# Fitting a minibinder to a helical face of FAM92A1

The binder covered a helical surface of Family with sequence similarity 92 member A1 (FAM92A1), from Percomorphaceae. On this face, aromatic and aliphatic side chains lie among acidic and basic ones. The starting design was a 64-residue minibinder that met it with three helices and their adjoining loops. All structures and binding effects described here were computed, and none was measured.

Target sequence: MEQTVKHAEKYLGEICSLLASYTRKTAKLRDKADLLVAQLFDFSRTEDPEVQIGLRNLAEDLAMVQDYRQAQVERLETRVVSPLKAYGDVVKSKRADLKKFNTDLNRELKELQKVEKIRLRNPADRQSIAEVNAQKASNNAQRSIRQLEETITDFQRQKLEDIKRIFTDFITVEMLFHAKALEVYTRTYDNLETMNTQKDLEVQPMPMIQLITPETKIYQNR

Starting binder sequence: MPERYRLLPDGGLEPDFQEFREATDTMEPEAVRRVILKSLKNIPPHLRRRFFGEEFDRRLRRAP

The predicted pose of the binder on its target:
Amino acid sequence: MEQTVKHAEKYLGEICSLLASYTRKTAKLRDKADLLVAQLFDFSRTEDPEVQIGLRNLAEDLAMVQDYRQAQVERLETRVVSPLKAYGDVVKSKRADLKKFNTDLNRELKELQKVEKIRLRNPADRQSIAEVNAQKASNNAQRSIRQLEETITDFQRQKLEDIKRIFTDFITVEMLFHAKALEVYTRTYDNLETMNTQKDLEVQPMPMIQLITPETKIYQNR
Amino acid sequence: MPERYRLLPDGGLEPDFQEFREATDTMEPEAVRRVILKSLKNIPPHLRRRFFGEEFDRRLRRAP
Repeated sequence: MEQTVKHAEKYLGEICSLLASYTRKTAKLRDKADLLVAQLFDFSRTEDPEVQIGLRNLAEDLAMVQDYRQAQVERLETRVVSPLKAYGDVVKSKRADLKKFNTDLNRELKELQKVEKIRLRNPADRQSIAEVNAQKASNNAQRSIRQLEETITDFQRQKLEDIKRIFTDFITVEMLFHAKALEVYTRTYDNLETMNTQKDLEVQPMPMIQLITPETKIYQNR
Repeated sequence: MPERYRLLPDGGLEPDFQEFREATDTMEPEAVRRVILKSLKNIPPHLRRRFFGEEFDRRLRRAP
């Protein structure tokens, strides 16, 4: 019985550690993606018009996803990791309660053994103090067994309900983030698929002044 | 407050982003459903059909 609570405490502690690490890794992924976004913007500045627009759109969409990823990280901390840590304290408290009940039960069972020995030494005396004490000890032990069973049952019910809530919230945060990321990335895919790289490869006839990019046009209008 | 979040010119949050933050904060089933359905409906229709199939696209278009 106490081993059932110890088992749950061990697995929940390991799961909590893994979910905390998952959340930190998600934040590190966000940071790495921000570095990629910066490089895509820098690269786009040196490219011809079609590739420049395509790379800027890609970088903007990636940055948008990282805003949603930051919100995901925040909600994983508040809805999943923090509540799971707090639940670890609840499990420790329940384990202490079960240990106390078990100690009390063991004391009552030893009392019953003593009283039964005395009763067996006096088999013809049903009205003796030994018979009364044996009945009292049996009643106490039965009550304590029922209390222990109720305590174990309540712990299992609460455990299942709390696990369901925390993991439902975890999956819900994940579903919301990935649905939003899917929306953004399908737009990104569409933009990339329609990018016309052949247009950047073509040389167009134009006046010498018209070959100047917008950045260099200032030199002529001084 | 981080400067990462998308802001409108008046300093408010972009409405879809605000709705996402509120759904993840409250966990209200209707708010969660609304964000997910809107995101799926915002996938370009030709890509919904191409990657998920015509039946998926039809069911999604009919969802209230």

Each variant was built on the current lead, the best design up to that point, and compared with it. Edits always refer to binder residues.

## 1. F20L

F20, in the binder's first helix, packed against target Y68, A71, L176, F177 and K180. With leucine there, predicted affinity fell, and the edit was dropped. The variant could not be placed reliably on the target. Leucine is hydrophobic too, but it probably lacks the breadth to span this patch as a ring does.

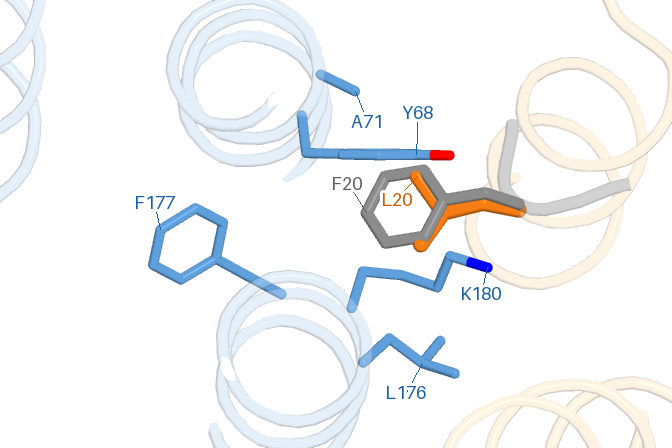
F20L beside target Y68, A71, L176, F177 and K180, with the old side chain gray, the new one orange and target residues blue. Each close-up shows one of several predicted models, with close polar atoms joined by dashes; the discussion ignores those that don't recur across predictions.

## 2. R4K

R4, in the binder's N-terminal loop, formed a salt bridge with target D34 and lay against D67, Q70 and the like-charged R30. Lysine left predicted affinity essentially unchanged, so the lead kept arginine. K4 only grazed D67, which suggests that the arginine's contacts brought little net benefit.

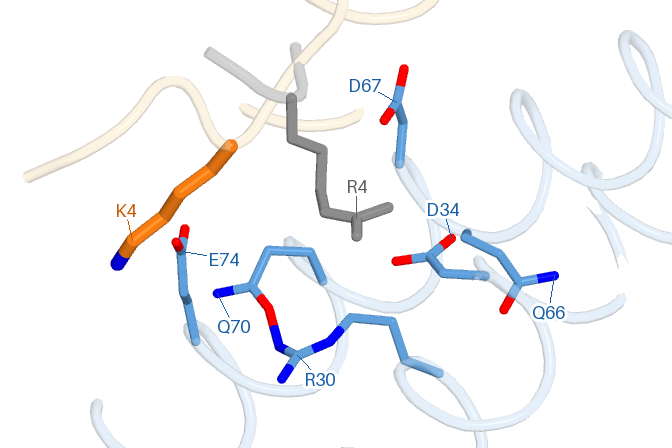
R4K with target R30, D34, Q66, D67, Q70 and E74.

## 3. N42H

N42, in the binder's second helix, rested on target E183 and hydrogen-bonded to it. The histidine variant was a poorer predicted binder and was set aside. H42 kept both interactions, while binder R4 lost its packing on target R30. These contacts do not readily explain the decline.

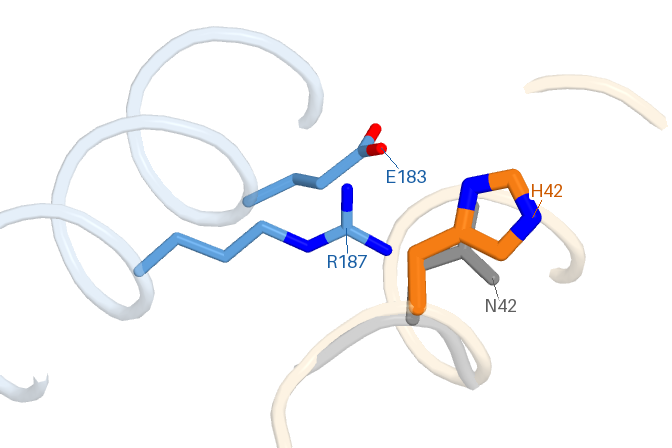
N42H near target E183 and R187.

## 4. D16Y and L47V

Binder D16, in the first helix, paired with target K180 and sat near the like-charged E183. Binder L47, in the third helix, packed on target T186, Y189 and D190. Predicted affinity decreased sharply, and neither edit was kept. No dependable binding pose emerged. Tyrosine cannot form the salt bridge, and valine is shorter and less suited to a helix, so either or both could be responsible.

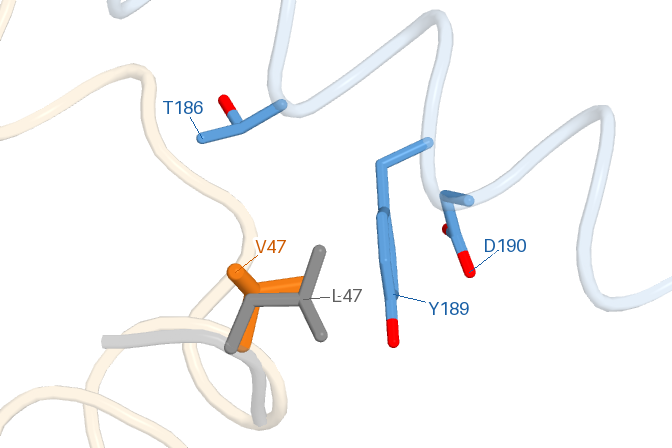
L47V with target T186, Y189 and D190, the variant laid onto the earlier design's pose.

## 5. F17P and D25H

Both edits lay in the binder's first helix, where F17 packed on target D67, Y68 and A71, and D25 lay against target R75 with a backbone hydrogen bond to R79. The pair was predicted to be severely damaging and was discarded. The variant's position on the target was uncertain. Proline may have disrupted the helix, although losing an acidic residue beside the target's arginines could also have mattered.

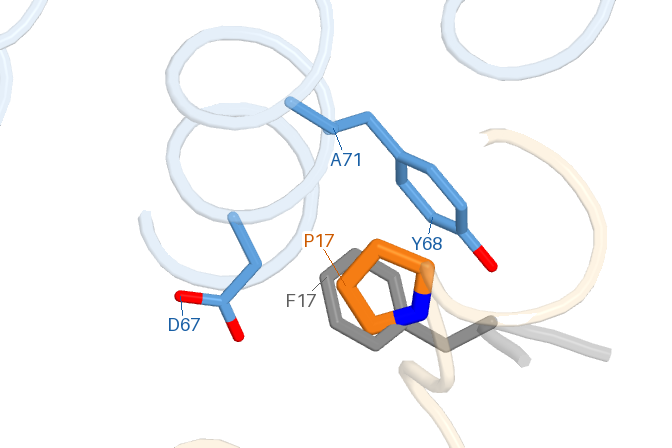
F17P with target D67, Y68 and A71.

## 6. N42V

This variant returned to binder N42 and its hydrogen bond with target E183. Valine lowered predicted affinity, so asparagine stayed. The modelled pose was too uncertain to read contacts from. Valine's side chain cannot hydrogen-bond, but histidine had kept the bond and also fared worse, so asparagine's size and shape may count as well.

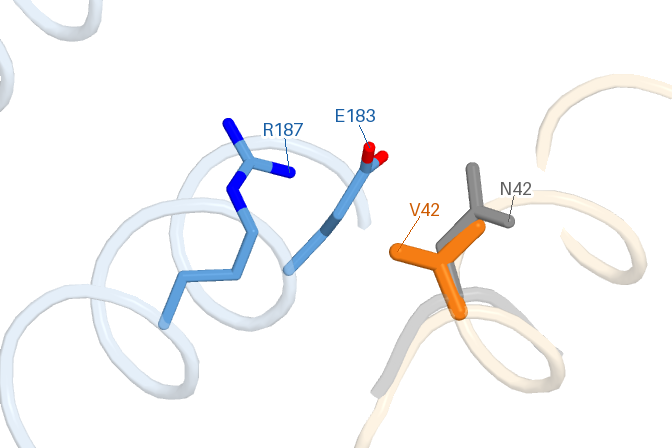
N42V alongside target E183 and R187.

## 7. R6T and A23F

R6, in the binder's N-terminal loop, formed a salt bridge with target D67, packed on M64 and hydrogen-bonded to the backbone of E60. Binder A23, in the first helix, just brushed target L176. The result was a poorer predicted binder, and the lead stood. With no trustworthy pose, the cause remained open: threonine lacks arginine's reach and charge, while phenylalanine may have crowded the alanine site.

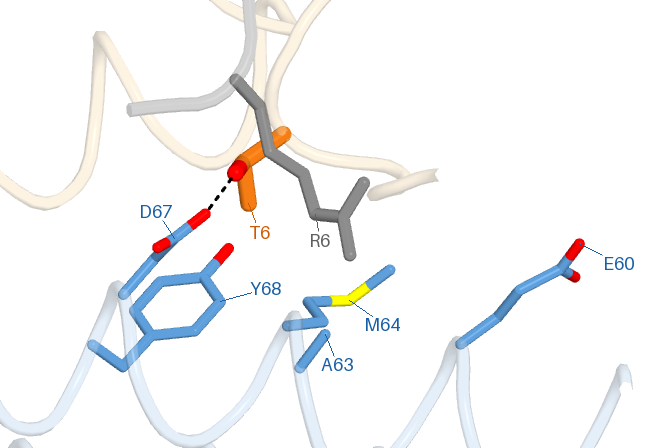
R6T with target E60, A63, M64, D67 and Y68.

## 8. F20R

Here arginine replaced binder F20, the ring lying on target Y68, A71, L176, F177 and K180. Predicted affinity fell steeply, and the edit was rejected. Again, no convincing pose was found. A positive charge would be poorly accommodated on a largely hydrophobic patch next to K180. Together with the leucine result, this suggests that the site favors a large, flat, nonpolar group.

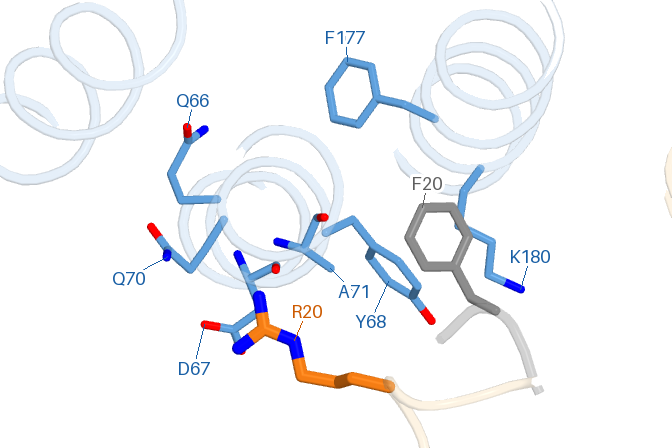
F20R laid onto the earlier design's pose, with target Q66, D67, Y68, Q70, A71, F177 and K180.

## 9. F17M

Binder F17 sat against target D67, Y68 and A71. With methionine, predicted affinity increased, and this variant became the current lead.

M17 still packed on D67 and Y68 but no longer on A71. Binder Y5 now packed on target A71 and E74 and hydrogen-bonded to the A71 backbone. Meanwhile, binder R6 lost its salt bridge to target D67, binder I36 its packing on target M175, and binder R50 its hydrogen bond to target Y189. A flexible, helix-compatible side chain may have let the neighboring loop settle more favorably.

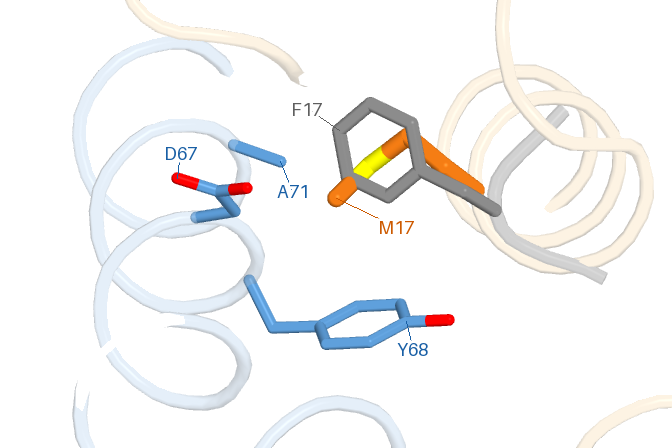
F17M against target D67, Y68 and A71.

## 10. I43V and R50T

Binder I43, in the loop before the third helix, packed on target L182 and T186, and binder R50, within that helix, formed a salt bridge with target E193. Predicted affinity decreased, so neither edit went forward. V43 reached only T186, T50 made no lasting contact, and binder L47 came away from target D190. Shortening these side chains probably loosened this end of the interface, though their separate contributions are unknown.

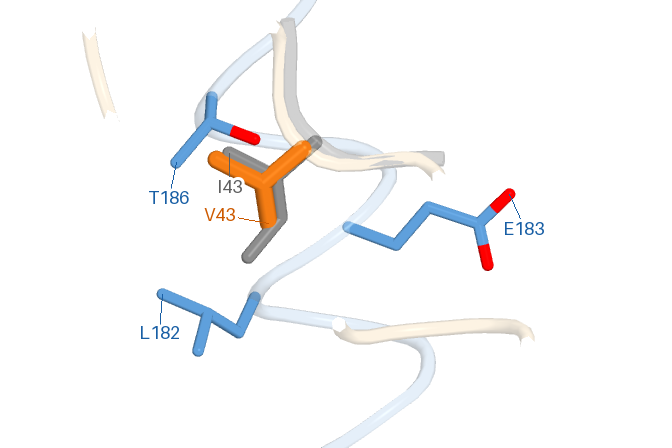
I43V near target L182, E183 and T186.

## 11. R21L and T24M

In the binder's first helix, R21 formed a salt bridge with target E74 and a backbone hydrogen bond with R75, whose positive charge lay close to its own. Binder T24 hydrogen-bonded to target R75 and packed on it and L176. The combination was predicted to be advantageous, and both edits joined the current lead.

L21 only skimmed target A71 and R75, whereas M24 packed on A71, R75, V173 and L176. Binder D25 traded packing on R75 for a salt bridge, binder A23 and I36 gained packing on target L176 and M175 respectively, and binder Y5 lost its packing on target E74. Fuller hydrophobic coverage and relief of charge repulsion are both plausible reasons, but neither edit was tested alone.

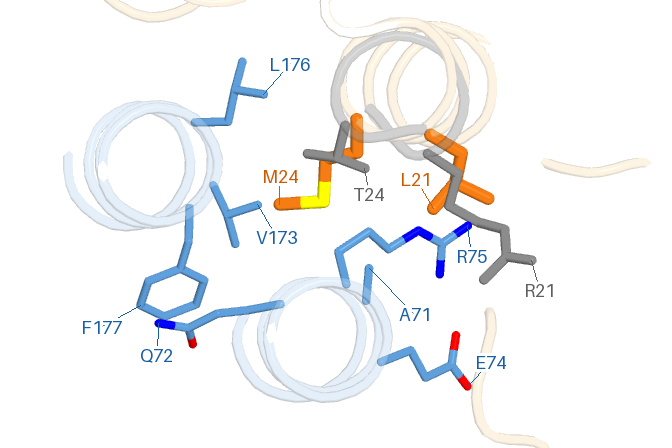
T24M and R21L with target A71, Q72, E74, R75, V173, L176 and F177.

## 12. L21D and M27E

Binder L21 made only glancing contact with target A71 and R75. Binder M27, in the loop after the first helix, packed on target R79, D169 and T172. This variant was a far poorer predicted binder and was not retained.

D21 formed a salt bridge with R75. E27 kept the packing and formed a salt bridge with R79, but also sat near the like-charged D169. That repulsion, or the cost of stripping water from the new charges, may have outweighed the added pairings. The loss cannot be assigned to either edit alone.

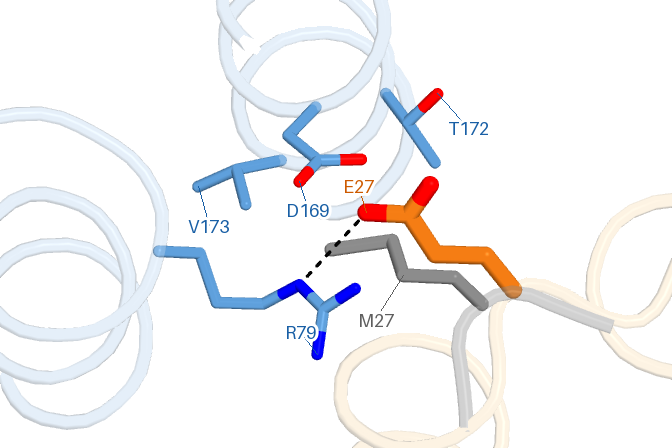
M27E with target R79, D169, T172 and V173.

## 13. R33Y

R33, in the binder's second helix, had no persistent contact with the target. Predicted affinity rose with tyrosine, and the variant became the current lead. Y33 made no persistent contact either, so the interface does not explain the gain. An effect on the binder's own fold or charge is possible.

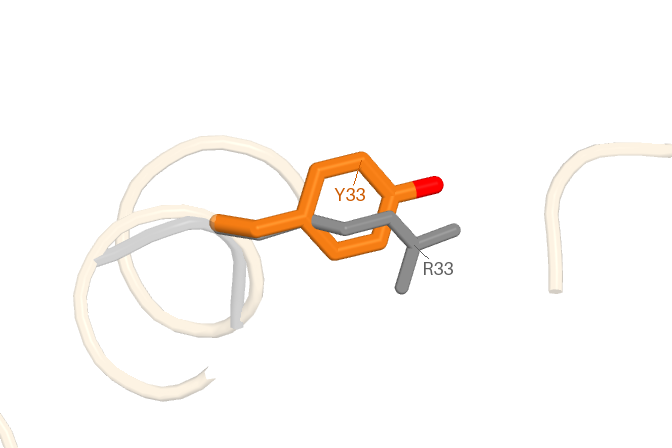
R33Y, with no target residue close enough to be drawn.

## 14. E28D

E28, in the loop after the binder's first helix, did not consistently touch the target. Aspartate was predicted to be tolerated, with no clear gain, and the lead kept glutamate. D28 also stayed clear of the target, as might be expected for a shorter side chain of the same charge.

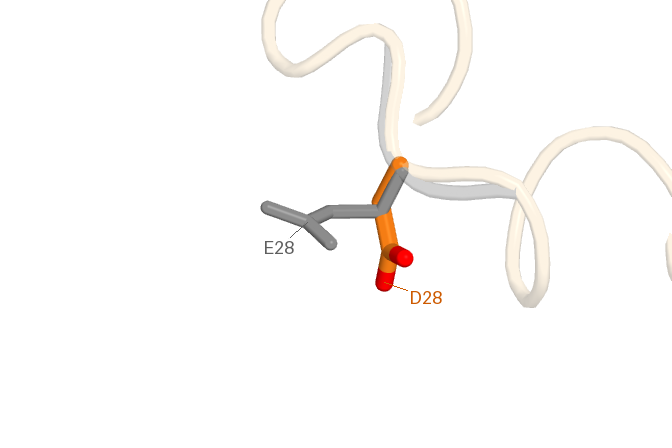
E28D, with no target residue near enough to be shown.

## 15. M27F

Binder M27 lay against target R79, D169 and T172. Phenylalanine reduced predicted affinity and was not adopted. F27 kept those contacts and also reached target V173, so lost contacts cannot explain the result. Methionine's flexible, uncharged chain may suit this partly polar site better than a rigid ring.

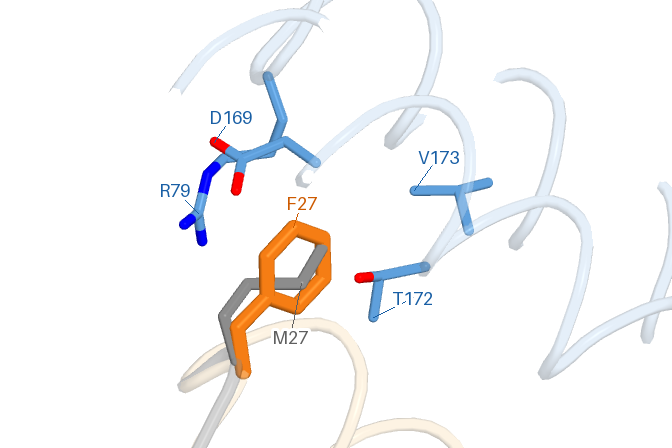
M27F with target R79, D169, T172 and V173.

## The final design

The best design overall was variant 13, carrying F17M, R21L, T24M and R33Y. It was a far better predicted binder than the starting design, and its interface was modelled with confidence.

Final binder sequence: MPERYRLLPDGGLEPDMQEFLEAMDTMEPEAVYRVILKSLKNIPPHLRRRFFGEEFDRRLRRAP

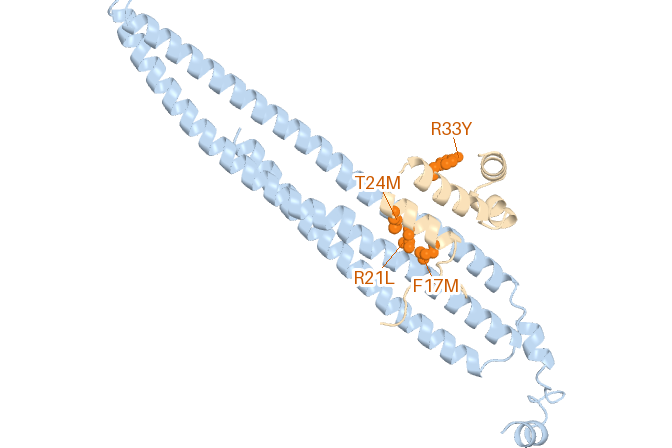
The whole final complex, with the target pale blue, the binder pale orange and the side chains that differ from the start as orange spheres.

## What this target wants from a binder

The predictions favor hydrophobic coverage of the target patch around Y68, A71, V173, L176 and F177. At binder position 20, phenylalanine did better than leucine or arginine. Methionine was preferred to phenylalanine at 17, and methionine at 24 was favored together with leucine at 21. Binder V32, V35 and I36 extended the packing across target T172, M175, L176 and A179, although they were never varied.

Around this core, the predictions favor binder N42 against target E183 and flexible, neutral M27 between target R79 and D169. They also support keeping binder I43 and L47 against the target's L182–D190 stretch, and binder D16, D25 and R50 paired with target K180, R75 and E193, though these were only changed alongside other residues. Binder positions 4 and 28 accepted conservative swaps, and tyrosine was favored at 33 for reasons the contacts do not reveal.

The predictions argue against shrinking or charging position 20, placing a ring at 27, or making 21 and 27 acidic together. Proline in the first helix is also suspect. Extra contacts were not enough on their own: both new salt bridges and broader packing appeared in variants whose predicted affinity fell.